The target is protein ninG, or possibly one domain of it, and the binder is a nanobody (VHH).

Target sequence: MPKRKKSVRSLIKKLDKVFSEFTRKKGAIDGTEKCVTCGVRRPWKELQCGHFISRRHASVRFDSRNVAPQCARCNVFRYGEQYLFGKYVDDTYGVGTADALFEKSRESKKWSIPELEELIEHYNKLNNLDAMKTR

Starting nanobody: QVQLVESGGGLVQAGGSLRLSCAASGFTFGPPYEYWYRQAPGKEREWVAAISWLGGSTEYADSVKGRFTISRDNAKNTVYLQMNSLKPEDTAVYYCYVDYLRQYWGQGTQVTVSA

The site is largely helical. It combines the target's charged K26, D63 and K104, a loop around V95, and a mostly nonpolar stretch including L119, H122, L126 and M132. Residues are numbered sequentially along each chain, without an antibody scheme. All structures and outcomes here are computed predictions, and real binding may differ.

## Candidate 1: D99N

The starting design is the first incumbent. Its CDR3 residue D99, which forms a salt bridge with target K26 and a hydrogen bond with S64, becomes asparagine. The result is a large predicted loss, with no reliable binding pose. Since asparagine is nearly the same size, the missing charge is the likely cause.

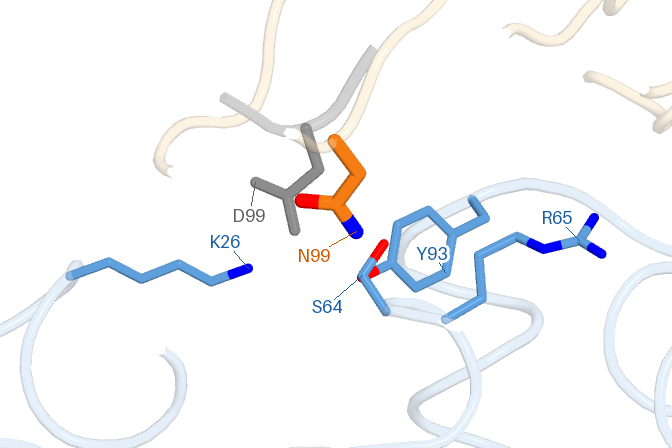
D99N overlaid on the incumbent's pose, with the old side chain gray, the new one orange, and target K26, S64, R65 and Y93 blue. Only one of the repeated predictions is pictured each time, with dashes for its possible hydrogen bonds; only those that persist from model to model count as bonds in the text.

## Candidate 2: D99T

Threonine replaces the same aspartate beside target K26 and S64. Again the predicted loss is large, and the nanobody cannot be placed with confidence. A short, neutral side chain probably cannot substitute for the ion pair.

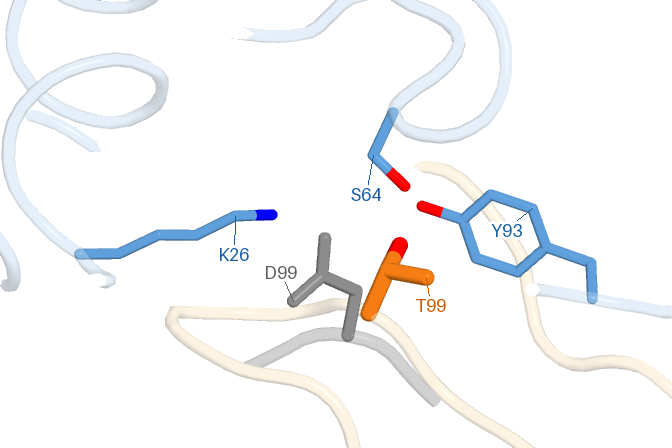
D99T overlaid on the incumbent's pose beside target K26, S64 and Y93.

## Candidate 3: E59Y and L101Y

Tyrosine replaces both E59 in CDR2, salt-bridged to target K104, and L101 in CDR3, which rests on target L129 and M132. The pair gives a predicted gain and is carried forward.

Y59 lies against target K104 and hydrogen-bonds to E107, while Y101 keeps the leucine's contacts and adds target A131. The nanobody's Y37 also gains a hydrogen bond to target R65. Broader aromatic packing may help, though this candidate cannot separate the edits.

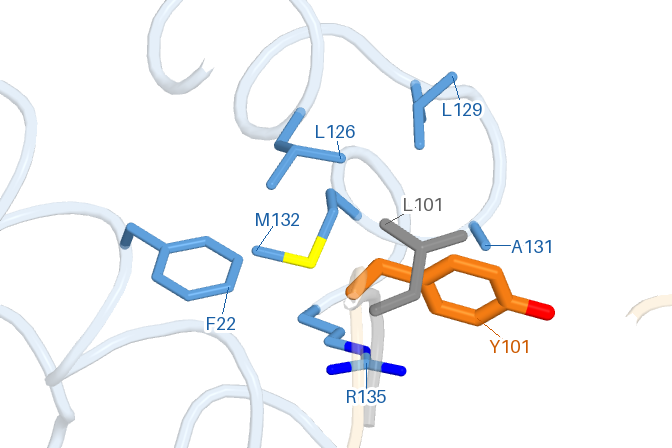
L101Y among target L126, L129, A131, M132 and R135.

## Candidate 4: D99E

D99, still paired with target K26 and S64, is lengthened to glutamate. A predicted gain makes this the incumbent. E99 retains the salt bridge and hydrogen bond and now reaches target F22. The extra methylene seems to add packing while preserving charge, outweighing the loss of W53's contact with target E118 and Y101's backbone bond to target R135.

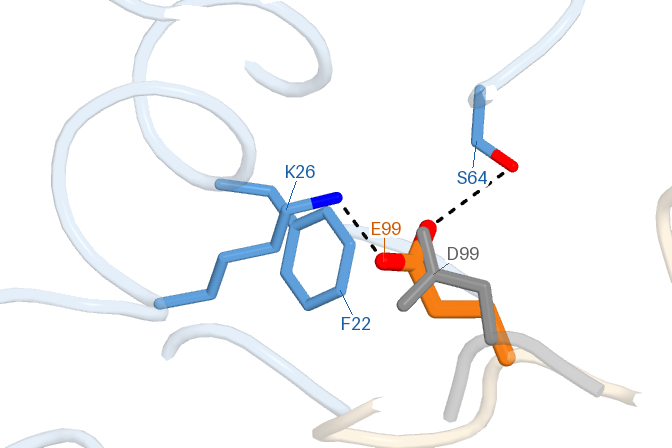
D99E beside target F22, K26 and S64.

## Candidate 5: P32I

P32 in CDR1 only grazes target F62, L119, H122 and Y123. Changing it to isoleucine brings a large predicted loss. I32 packs against target H122, but neighboring P31 loses its backbone hydrogen bond to that histidine, and E99 leaves target F22. Proline may matter here for shaping the loop.

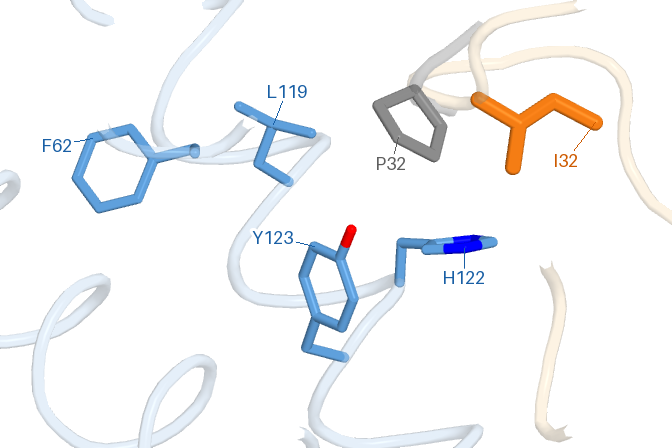
P32I near target F62, L119, H122 and Y123.

## Candidate 6: Y35W

The nanobody's Y35, which hydrogen-bonds to target D63 and leans on R65, becomes tryptophan. A large predicted loss follows, and no dependable pose emerges. The bulkier ring may not fit, and it lacks tyrosine's hydroxyl.

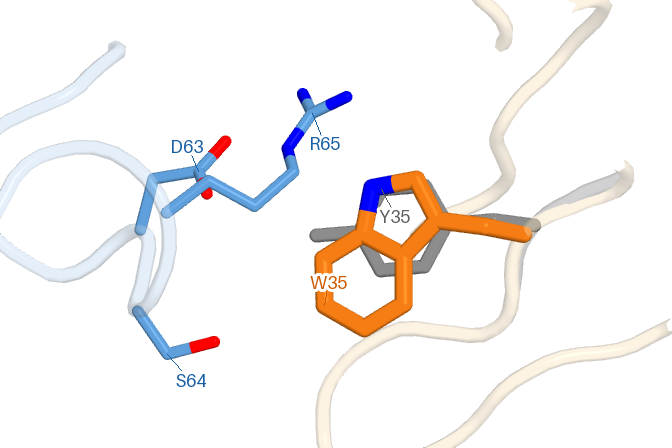
Y35W with target D63, S64 and R65.

## Candidate 7: Y101L

Y101, lying across target L129, A131 and M132, reverts to leucine. The predicted loss is large. Leucine still meets target L129 and M132 but misses A131. This single edit shows that tyrosine contributes in the incumbent, probably by covering more of the nonpolar patch.

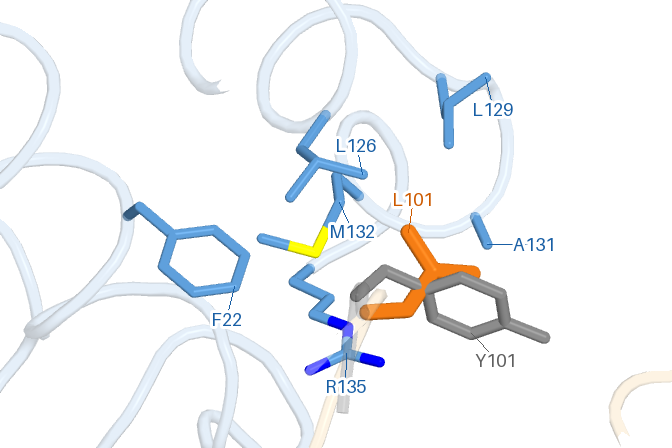
Y101L facing target L129, A131 and M132.

## Candidate 8: G55D

G55 in CDR2, which has no consistent partner on the target, becomes aspartate. This yields a predicted gain, and D55 joins the incumbent. It forms a salt bridge with target K109, while neighboring L54 settles against target W111. These additions apparently outweigh the nearby negative charge of target E115 and Y33's lost contact with target D63.

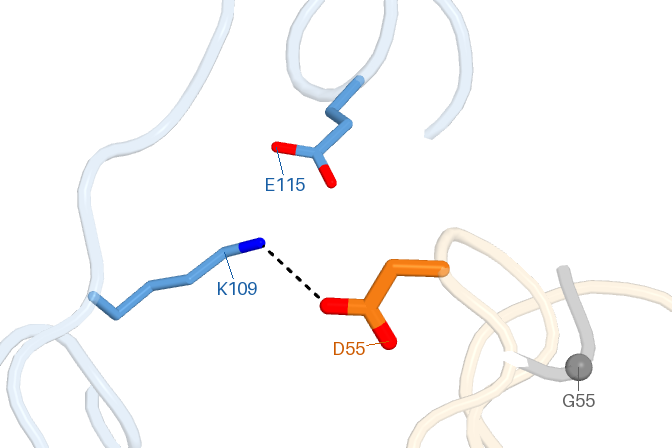
G55D near target K109 and E115, with the previous nanobody overlaid on the new pose.

## Candidate 9: Y33F

Y33 in CDR1 both touches and hydrogen-bonds to target K104. Phenylalanine removes only its hydroxyl, and the outcome is a large predicted loss. The ring still meets the lysine, and the nanobody's Y35 regains a hydrogen bond to target D63, so the missing polar link to K104 is the likeliest explanation.

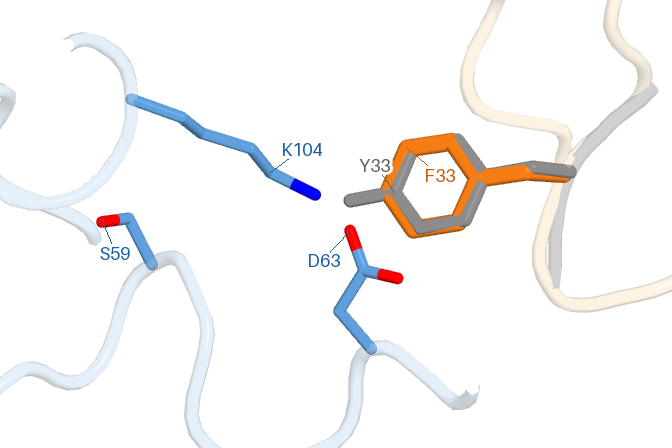
Y33F beside target S59, D63 and K104.

## Candidate 10: F29V

Valine replaces F29, a CDR1 residue without lasting target contact. The candidate shows a large predicted loss. V29 reaches target H122 and K125, but the nanobody's P31 loses its packing against target L119 and H122, along with its backbone hydrogen bond. The loop seems to shift at a cost that valine cannot repay.

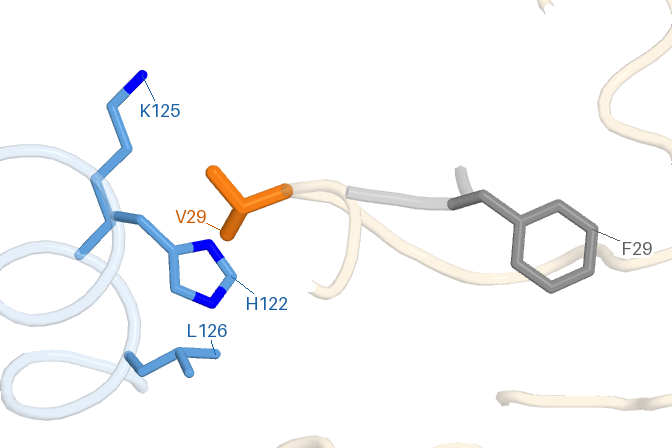
F29V near target H122, K125 and L126, with the incumbent overlaid on the candidate's pose.

## Candidate 11: Y59I

Y59, which lies along target K104 and hydrogen-bonds to E107, becomes isoleucine. This produces a large predicted loss. I59 still touches the lysine but has no side-chain donor for the glutamate, suggesting that nonpolar packing alone is insufficient here.

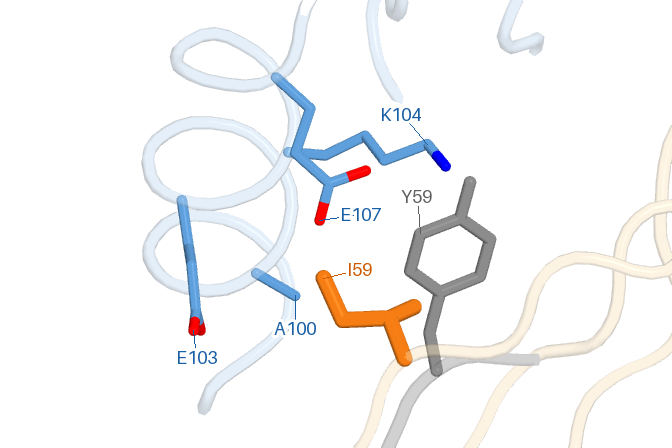
Y59I with target A100, E103, K104 and E107.

## Candidate 12: G30S and Y33E

In CDR1, G30 has no regular target contact and becomes serine, while Y33, hydrogen-bonded to target K104, becomes glutamate. Together they bring a predicted gain, and both enter the incumbent.

E33 forms a salt bridge with target K104, despite lying near the like-charged D63. S30 makes a backbone hydrogen bond to target H122 as P31 releases its contacts, and the nanobody's F29 now covers target H122, K125 and L126. The ion pair, the rearranged loop or both could be responsible.

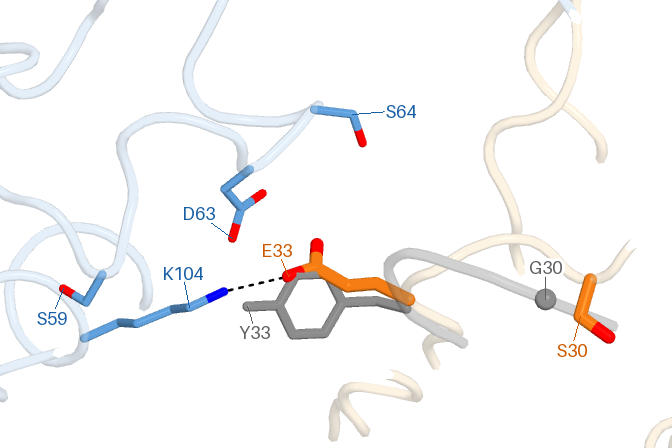
The Y33E and G30S candidate, with target S59, D63, S64 and K104.

## Candidate 13: D55Y and Y59D

Two CDR2 residues exchange identities: D55, paired with target K109, and Y59, which contacts target K104 and E107. The exchange causes a large predicted loss. Y55 packs against target K109 and W111 without a salt bridge, and the nanobody's L54 loses W111. D59 puts negative charge beside target E107. Either edit could account for the loss.

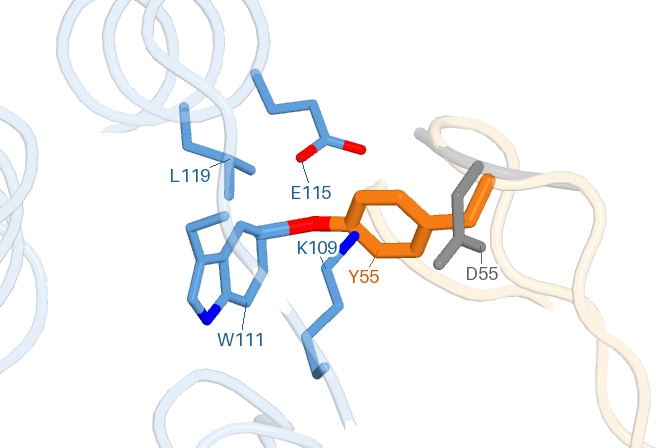
D55Y among target K109, W111, E115 and L119.

## Candidate 14: P32Y and Y100S

P32, now resting on target L119 and H122, becomes tyrosine, and Y100, against target L126, becomes serine. The outcome is a predicted loss, though milder than the earlier ones. Y32 keeps proline's partners and adds a hydrogen bond to target E118, whereas S100 scarcely reaches target F22 and L126. Lost packing or reduced loop rigidity may outweigh the new bond.

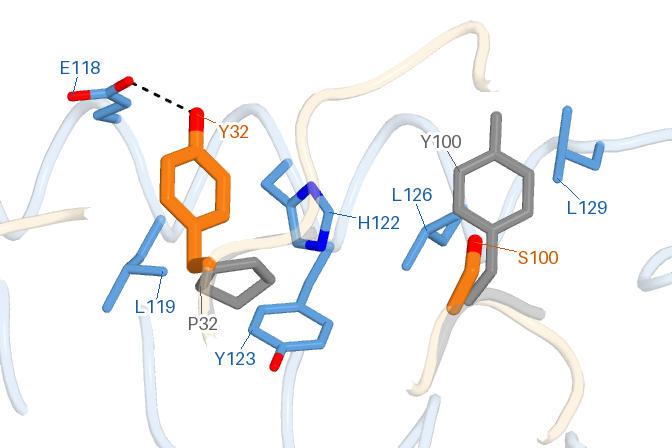
P32Y and Y100S with target E118, L119, H122 and L126.

## Candidate 15: E99Y

Tyrosine replaces E99, which touches target F22 and forms the salt bridge to K26. A large predicted loss results. Y99 packs broadly against target F22, K26, S64 and Y93, but the added surface apparently cannot replace the charge.

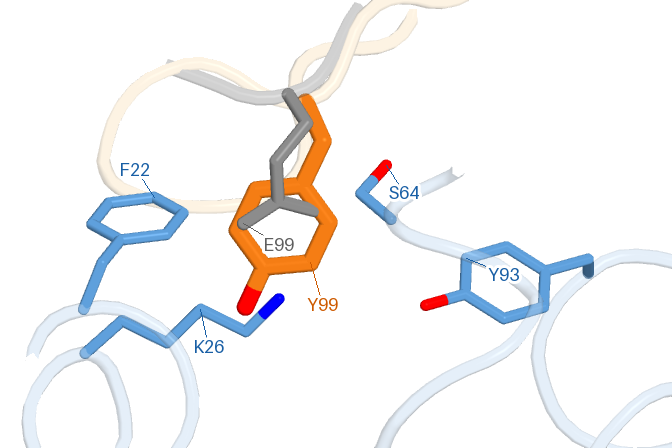
E99Y among target F22, K26, S64 and Y93.

## Candidate 16: Y59K and Y100F

Y59, against target K104 and E107, becomes lysine, and Y100, on target L126, becomes phenylalanine. The predicted loss is large. K59 forms a salt bridge with target E107 but no longer packs against K104, while F100 retains target L126. Losing the ring at 59 or the hydroxyl at 100 could be responsible, and the contacts do not settle which.

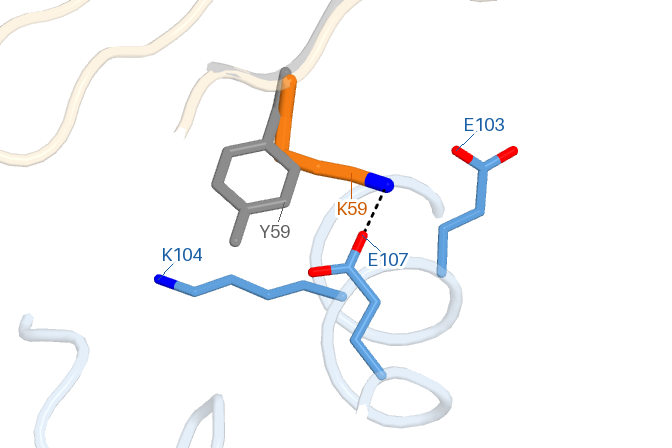
Y59K beside target E103, K104 and E107.

## Candidate 17: S30E

S30, whose backbone hydrogen-bonds to target H122, becomes glutamate. This gives a large predicted loss and leaves the pose uncertain. Repulsion from target E118 and E121 is possible, but there are no reliable contacts to confirm it.

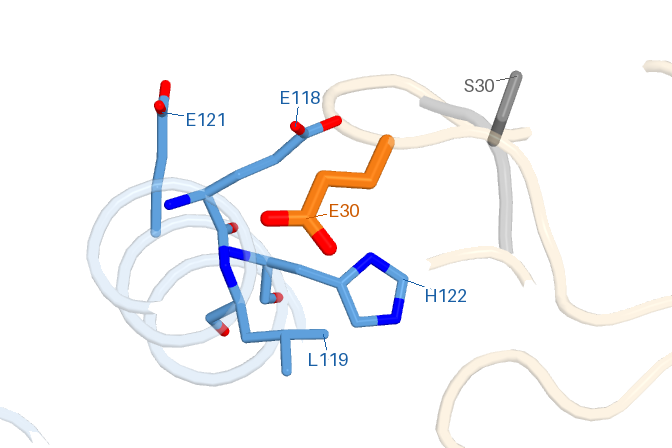
S30E overlaid on the incumbent's pose near target E118, L119, E121 and H122.

## Candidate 18: E99G

Glycine removes the E99 side chain that meets target F22 and K26. The edit leads to a large predicted loss, with no trustworthy pose. As with every neutral replacement tried here, the missing salt bridge is the likely cause.

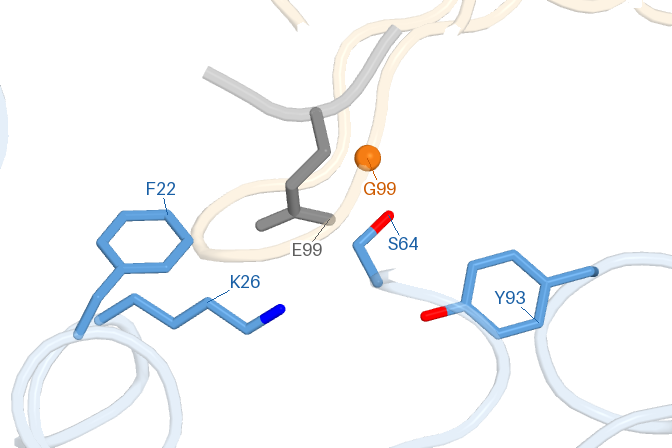
E99G overlaid on the incumbent's pose beside target F22, K26, S64 and Y93.

## What the predictions favor

Candidate 12 is the best design overall, with a large predicted gain over the start. It carries G30S, Y33E, G55D, E59Y, D99E and L101Y.

Final nanobody: QVQLVESGGGLVQAGGSLRLSCAASGFTFSPPEEYWYRQAPGKEREWVAAISWLDGSTYYADSVKGRFTISRDNAKNTVYLQMNSLKPEDTAVYYCYVEYYRQYWGQGTQVTVSA

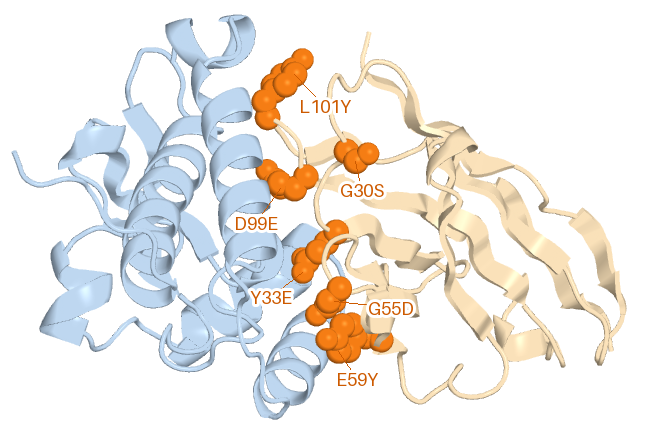
The final complex, with the target pale blue, the nanobody pale orange and the side chains that differ from the start as orange spheres.

The predictions favor acidic side chains facing the target's lysines. The clearest case is nanobody position 99 opposite K26, where glutamate is preferred to aspartate. D55 pairs with target K109, and E33 with target K104, although Y33E is tested only alongside G30S.

Tyrosine is favored at nanobody position 59, combining packing with a hydrogen bond, and at 101, covering the patch around target A131. The predictions also favor keeping Y35 and, less certainly, Y100. In CDR1, aromatic F29, small S30 and rigid P32 fit around target H122. Framework residues Y37, E44 to W47 and W105 meet the target around Y93 and V95, though no edit tests them.

The changes to avoid in the nanobody are neutralizing position 99, enlarging Y35, placing glutamate at 30, swapping F29 or P32 for branched aliphatic residues, and leaving 33 or 59 purely nonpolar. In these predictions, a new contact often fails to compensate for an established one that it displaces.